Scientist: The target is the pyridoxamine 5'-phosphate oxidase-like protein from Modestobacter roseus.

Target sequence: MSPTGAGREPEALRAPECLRLLGTRDVGRIAFTAGALPVLQPVSYLLSGQELLVPVDARSELADAARAAVLALQVDDVDADGRTGWDVTVLGPSRLVHDPDQVARLDRWGVRPWFPATRHCYVMLRAATLSGRRLRTGPAPRPSTGTTSVPIWAR

Starting nanobody, numbered sequentially: EVQLLESGGGLVQPGGSLRLSCAASGRTSGIIIMAWFRQAPGKERELVSEIMSSGYTYYADSVKGRFTISRDNSKNTLYLQMNSLKPEDTAVYYCNAFVSYDDGASDYWGQGTLVTVSS

Here is the predicted structure of the unmutated complex.
């Protein structure tokens, strides 16, 4: 822990800014339950309206978990050297799109599964609850020339 | 349910312009993609243009550079500006919405509006 990182309070982001930031990225981390255990994995996504389109392997544990669940997806852009950046968390209901004609239509938009898949479907995650935080440089910013500590966190 | 209502079709001379509108109502928060399709007599329905809620657009090669799709999110209205019209553009134009609901995704269609390009 560095003393020069003192005094940072994350700024809470309002929902419109959370949506805007989600639209600037294309990879996030999705949280789900498999075998009664929490799982986190990277996923590609595309935001359209208040839906996140997440292509996944149709046979994956994530596809099984997402059929009718509430899932969380977090996206960030953090700079460990400057200890700045933002994160946005989506919480909402999920479901699958696996009809071949519907999958082909969504494929036109160019989002590909993060991990290669022989056959994919789409997890549709509704951005029902949006929360986000932004951390800015404190009063005495650190030089960014060395390895520095991990990203920010809320208390 | 989403309901779609097209307007703006009509008779126009080659080289002319028309602007189609499609008003969406009902449960519009689930709309992912809105699109214009067209069907000429004796032919299959074909995609003309589509737009994601995020703003990304697609155009069929036959209309690229002549047609412009746009959406007014505050009015839930989709537009198609058609310029430099040709007789080959004669068709019934359908508004389409691809909508994500709890039990899957569904397509919703308007009734269609006729565009005739003729001397």
């Amino acid at each position: 822990m560095s003393p020069t990182g003192a005094g940072r309070e994350p700024e809470a982001l309002r929902a419109p800014e959370c949506l805007r930031l989600l639209g600037t990225r294309d990879v996030g981390r999705i949280a789900f339950t498999a075998g009664a255990l929490p799982v986190l994995q990277p996923v590609s996504y595309l935001l359209s309206g208040q839906e996140l389109l997440v292509p996944v392997d149709a046979r994956s544990e994530l596809a099984d978990a997402a059929r009718a669940a509430v899932l969380a997806l977090q996206v960030d852009d953090v700079d460990a050297d400057g200890r700045t950046g933002w994160d946005v968390t989506v919480l909402g209901p999920s479901r699958l799109v696996h009809d071949p004609d519907q999958v082909a239509r969504l494929d036109r938009w160019g989002v590909r599964p993060w991990f290669p898949a022989t056959r994919h479907c789409y997890v549709m995650l509704r951005a029902a609850t949006l929360s986000g935080r932004r951390l800015r440089t404190g009063p005495a910013p650190r030089p960014s020339t060395g390895t520095t500590s991990v990203p920010i966190w809320a208390r | 349910e989403v309901q779609l209502l097209e307007s703006g079709g009509g008779l126009v001379q080659p080289g002319g312009s028309l602007r189609l509108s499609c008003a969406a109502s009902g449960r519009t928060s689930g709309i992912i993609i809105m699109a214009w399709f067209r069907q000429a007599p004796g032919k299959e329905r074909e995609l003309v243009s589509e737009i994601m809620s995020s703003g990304y657009t697609y155009y069929a090669d036959s209309v690229k550079g002549r047609f412009t799709i746009s959406r007014d999110n505050s009015k839930n209205t989709l537009y198609l500006q058609m310029n430099s019209l040709k007789p080959e553009d004669t068709a019934v134009y359908y508004c389409n919405a691809f909508v994500s609901y709890d039990d899957g995704a569904s397509d919703y269609w308007g009734q269609g509006t006729l565009v005739t390009v003729s001397s």

Colleague: All structures and binding outcomes here are computed predictions, not experimental measurements.

Scientist: What does M52L do, in the binder's CDR2?

Colleague: It comes out ahead in the prediction and becomes the reference. Met52 lies against the target's Leu46, on a strand, and Trp109, on a helix, and leucine keeps both partners. Being less flexible, it may fill that hydrophobic space at a smaller cost in ordering. Meanwhile, the binder's Ile33 shifts from Trp109 to the target's Arg105.

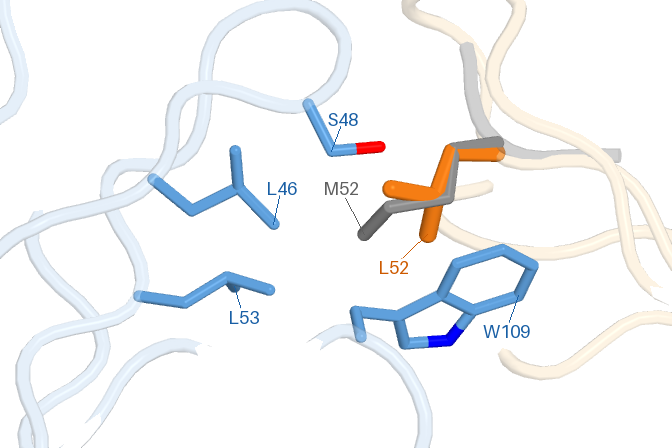
M52L near Leu46, Ser48, Leu53 and Trp109, with the old side chain gray, the new one orange and target residues blue. Throughout, dashed lines are the polar contacts of just the one model drawn; the text goes by what most predictions agree on, which may be fewer bonds.

Scientist: How about E50Y+Y58K in CDR2, plus G104Q in CDR3?

Colleague: That mutant is predicted to be strongly deleterious, with no reliable binding position. In the reference, Glu50 forms salt bridges with the target's Arg105 and Arg108, Tyr58 rests on Arg108 and Trp109, and Gly104 only grazes the target's Arg95. Removing a negative charge and adding a positive one beside those arginines could be costly, but the mutations aren't tested separately.

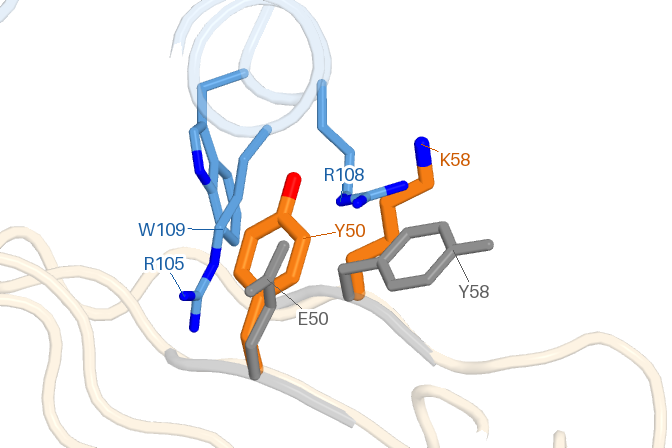
E50Y and Y58K overlaid on the reference pose, with target Arg105, Arg108 and Trp109.

Scientist: And G30Q in CDR1 with S100K+A105Y in CDR3?

Colleague: It comes out far behind in the prediction. Gln30 brushes the target's Arg126, where glycine has no steady contact. Lys100 trades serine's hydrogen bond to Arg95 for a salt bridge with the target's Glu51, but brings its charge close to Arg126. Tyr105 adds packing on target Val97 and Met124, while the binder's Tyr101 loses its backbone bond to Arg95. Repulsion or crowding may outweigh the gains.

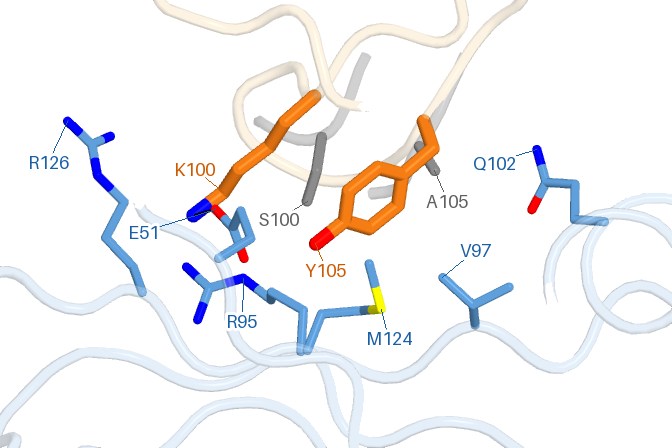
A105Y and S100K among target Glu51, Arg95, Val97, Gln102, Met124 and Arg126.

Scientist: What happens with L52Y+S54D in CDR2?

Colleague: The pair is computed to be highly unfavorable, and no dependable complex emerges. Tyrosine may be too bulky for leucine's place against Leu46 and Trp109. Ser54 hydrogen-bonds to the backbone of the target's Leu47, and aspartate would put a charge there. Either could be responsible.

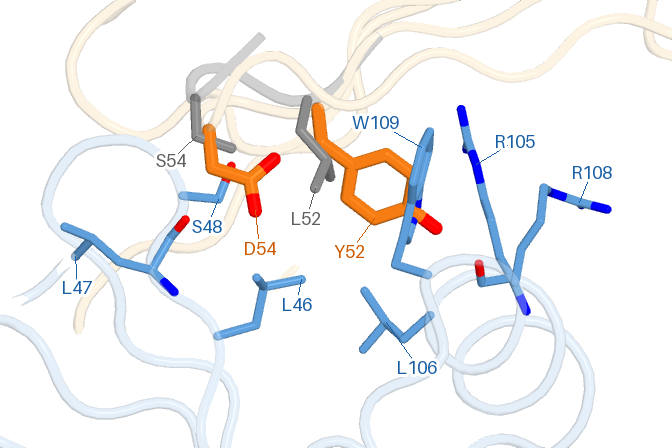
L52Y and S54D superimposed on the reference pose, with target residues including Leu46, Leu47 and Trp109.

Scientist: What about Y58N alone?

Colleague: It is predicted to be beneficial, so we carry it forward. Tyr58 packs against Arg108 and Trp109, while the smaller asparagine packs only against Trp109, and the binder's Ile33 regains its contact with that tryptophan. Perhaps removing the ring lets CDR2 settle better against the helix.

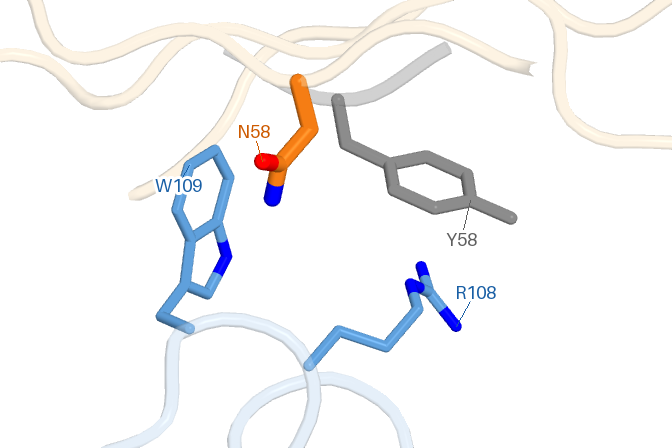
Y58N beside target Arg108 and Trp109.

Scientist: Does L52I make a difference?

Colleague: The prediction is neutral, and leucine stays. Isoleucine touches the same target residues that leucine now does: Leu46, Ser48 and Trp109. The binder's Ile32 loses its packing on Glu51, at no evident cost. Position 52 seems to accept either branching pattern at this size.

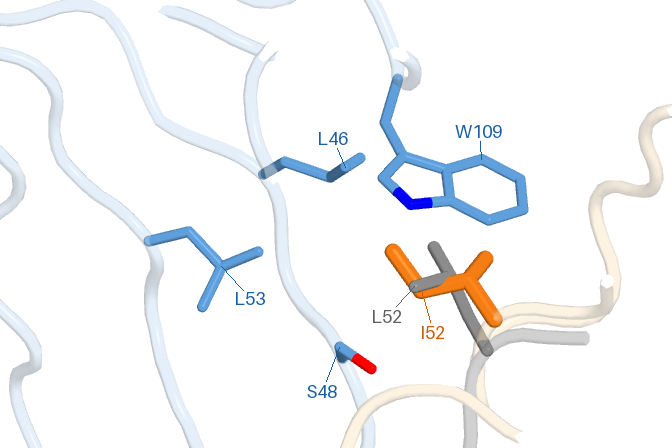
L52I with target Leu46, Ser48, Leu53 and Trp109.

Scientist: And L52V, one carbon smaller?

Colleague: Valine comes out behind in the prediction. It keeps Trp109 but no longer reaches Leu46 or Ser48, and a new hydrogen bond from the binder's Ser53 to Ser48 doesn't compensate. This suggests the side chain must be long enough to span from helix to strand.

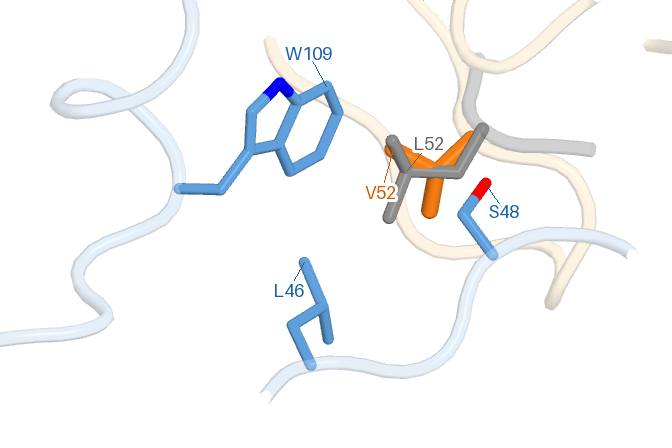
L52V with target Leu46, Ser48 and Trp109.

Scientist: What comes of L52D with F98Y in CDR3?

Colleague: Together they are predicted to be severely deleterious, leaving the binder without a convincing placement. Aspartate would put a short, charged group into leucine's hydrophobic site. Phe98 nestles against the target's Gln102, Arg105 and Leu106, where an added hydroxyl might not fit. Burying a charge is the likelier problem, though that is an inference.

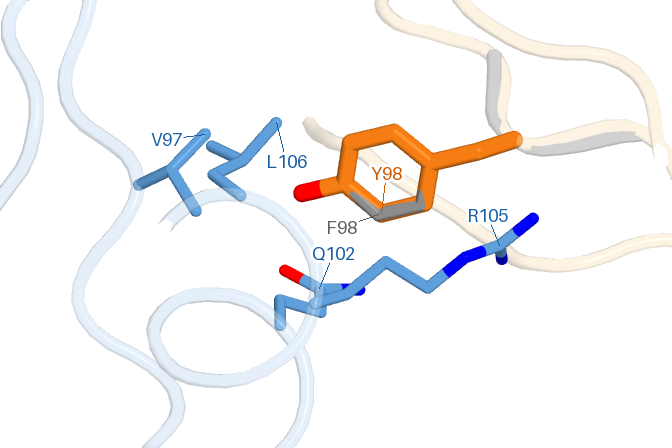
F98Y laid over the reference pose, with target Val97, Gln102, Arg105 and Leu106.

Scientist: How does I32L+N58Y+A105S fare, with a mutation in each CDR?

Colleague: The prediction puts it far behind. Ile32 makes a backbone hydrogen bond to Ser48 and packs on the target's Glu51 and Leu53, but leucine retains only Leu53. Ser105 loses alanine's backbone bond to the target's Gln102, and Tyr58 returns to Arg108, undoing an earlier gain. The binder's Leu52 also slips off Leu46, so several losses may be adding up.

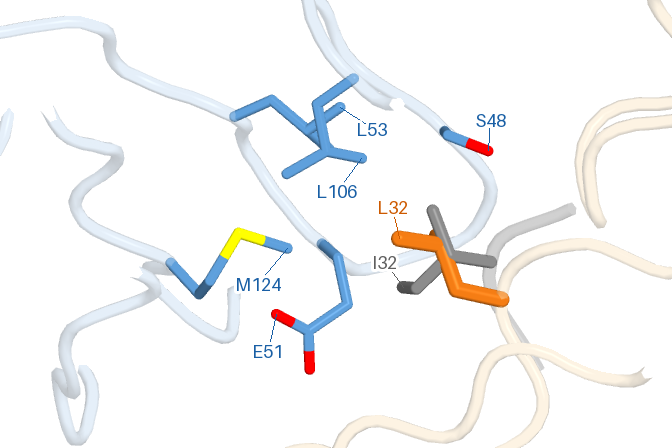
I32L among target Ser48, Glu51, Leu53, Leu106 and Met124.

Scientist: What about T57V in CDR2?

Colleague: It is predicted to be neutral, so the reference stands. Threonine and the similarly shaped valine both just skim Trp109, and swapping a hydroxyl for a methyl apparently matters little there.

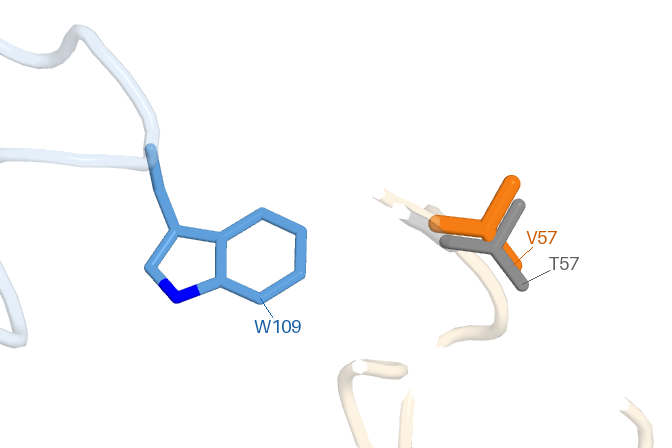
T57V near target Trp109.

Scientist: And I51F+L52F in CDR2 with D107Y in CDR3?

Colleague: This is computed to be very unfavorable, and the binder docks differently. Phe51 loses isoleucine's light touch on Trp109, and Phe52 leaves leucine's site for the target's Gln50 and Arg126. Asp107's salt bridge to Arg105 is gone, with tyrosine instead meeting target Pro93 and hydrogen-bonding to Arg126. Extra bulk and the missing charge may both disfavor the original arrangement.

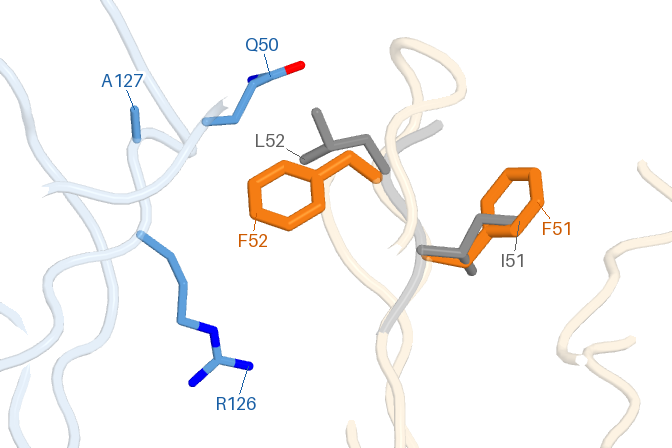
L52F and I51F with target Gln50, Arg126 and Ala127, the earlier binder overlaid on the mutant's pose.

Scientist: What does S54H+A105I do?

Colleague: It comes out ahead in the prediction and is the new reference. Where Ser54 bonds to the backbone of target Leu47, histidine packs on Leu47 and Ser48 and bonds to the backbone of Gly49, in the adjoining loop. Ile105 packs on Val97 and Gln102 in place of alanine's backbone bond. The binder's Ser53 and Ser100 also gain hydrogen bonds, to Gly49 and Glu51 respectively. Both larger side chains plausibly cover more surface, but I can't divide the credit.

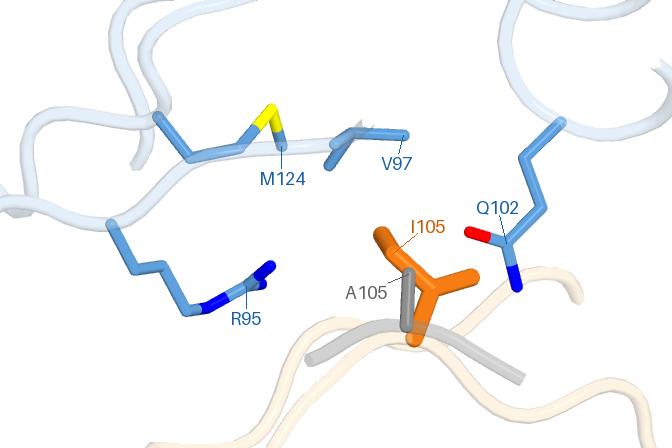
A105I among target Arg95, Val97, Gln102 and Met124.

Scientist: How about H54Q+N58K+D107E?

Colleague: The combination is computed to be favorable, and we keep all three. Gln54 preserves histidine's contacts, and Glu107 preserves the salt bridge to Arg105. Lys58 gives up asparagine's hydrogen bond to the Arg108 backbone and packs on both Arg108 and Trp109. Elsewhere, Leu52 exchanges Leu46 for the target's Trp153, Ser100 reaches Met124, and the binder's Asp102 gains a backbone bond to Arg95. No mutation is isolated, but lysine at 58 is evidently tolerated with Glu50 present, which casts more suspicion on the earlier E50Y.

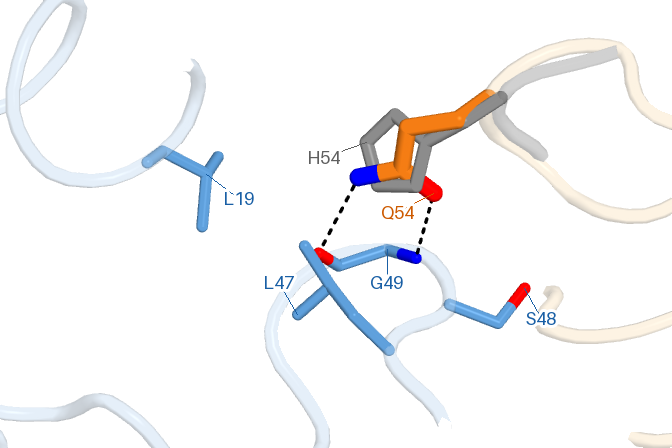
H54Q beside target Leu19, Leu47, Ser48 and Gly49.

Scientist: And Q54S+F98H?

Colleague: That falls far behind in the prediction. Serine returns to the backbone bond with target Leu47, giving up glutamine's packing and its bond to Gly49. His98 touches and hydrogen-bonds to Arg105 but loses phenylalanine's contact with Gln102. The binder's Leu52 and Tyr56 also come away from Trp153. Lost packing at both sites may be the cause.

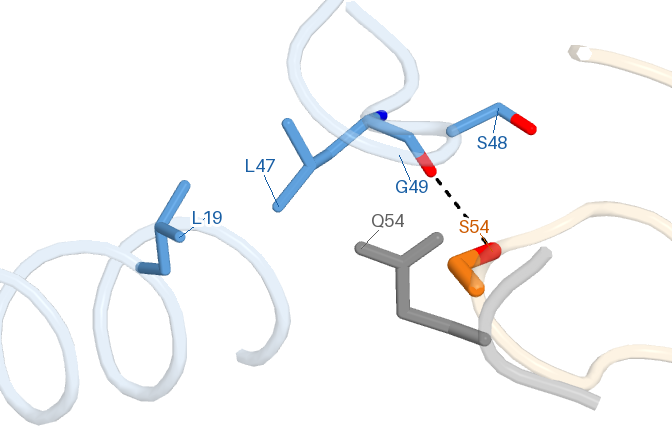
Q54S beside target Leu19, Leu47, Ser48 and Gly49.

Scientist: What about S100G+Y101F in CDR3?

Colleague: It is predicted to be neutral and isn't adopted. Phe101 keeps tyrosine's bond to Arg95, which uses the backbone and needs no hydroxyl. Gly100 loses serine's hydrogen bond to Glu51 and its packing on Glu51 and Met124, and Asp102 loses its bond to Arg95. The contacts don't explain why this costs so little.

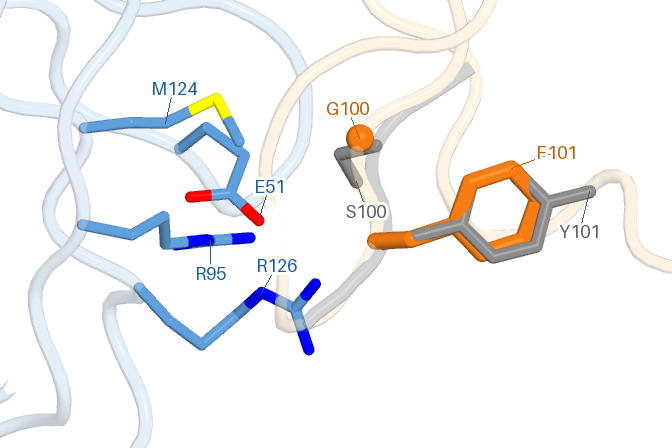
S100G and Y101F with target Glu51, Arg95, Met124 and Arg126.

Scientist: What does I33A do, in CDR1?

Colleague: It is predicted to be strongly deleterious. Ile33 only grazes the target's Arg105, Leu106 and Trp109, and alanine just brushes Arg105, so direct contacts hardly explain so large a drop. Isoleucine may fill space and support its neighbors. Without it, the binder's Phe37 leaves Arg105, Leu52 leaves Trp153 and Ser100 leaves Met124, although other contacts form.

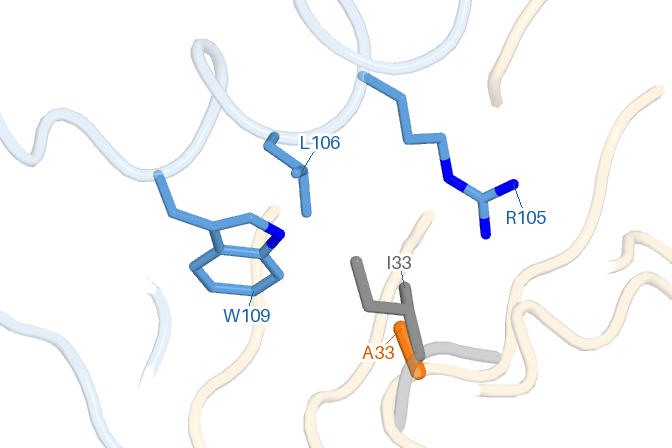
I33A with target Arg105, Leu106 and Trp109.

Scientist: Which design is best overall?

Colleague: The one carrying M52L+S54Q+Y58K+A105I+D107E relative to the start. It comes out far ahead of the starting nanobody in the prediction, with a confidently modelled interface.

Its sequence: EVQLLESGGGLVQPGGSLRLSCAASGRTSGIIIMAWFRQAPGKERELVSEILSQGYTKYADSVKGRFTISRDNSKNTLYLQMNSLKPEDTAVYYCNAFVSYDDGISEYWGQGTLVTVSS

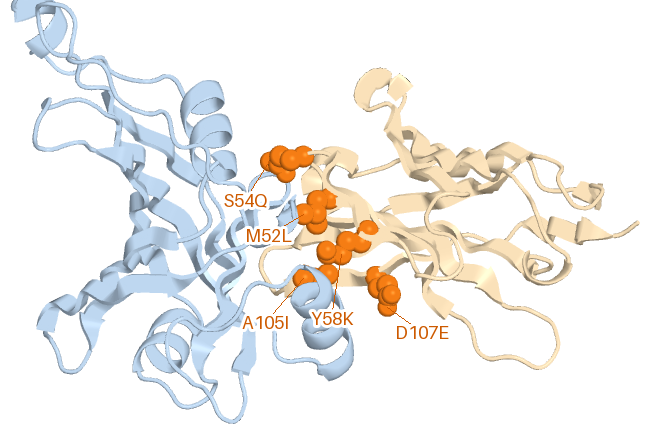
The final complex, with the target pale blue, the binder pale orange and side chains that differ from the start as orange spheres.

Scientist: So what does this target want from a binder?

Colleague: The predictions favor acidic residues at binder positions 50 and 107, facing the target's arginine-bearing helix: both pair with Arg105, and Glu50 also with Arg108. They favor leucine or isoleucine at 52, between the target's Trp109 and Ser48, with Ile33 kept in support and Phe98 against Gln102 and Arg105. At 58, asparagine is preferred to tyrosine, and lysine works in the final combination.

Along the target's strands, the favored designs keep backbone hydrogen bonds from Ile32 and Ser53 to Ser48, and from Tyr101 to Arg95. They place glutamine or histidine at 54, reaching Gly49, and isoleucine at 105, against Val97, though both gains come from combined mutations. Positions 57, 100 and 101 tolerate some modest changes.

The clearest things to avoid are shortening 52 to valine and 33 to alanine. With less certainty, since these changes never appear alone, the predictions also disfavor aromatic or charged residues at 52, lysine at 100, replacing Phe98 and removing either acid that faces Arg105.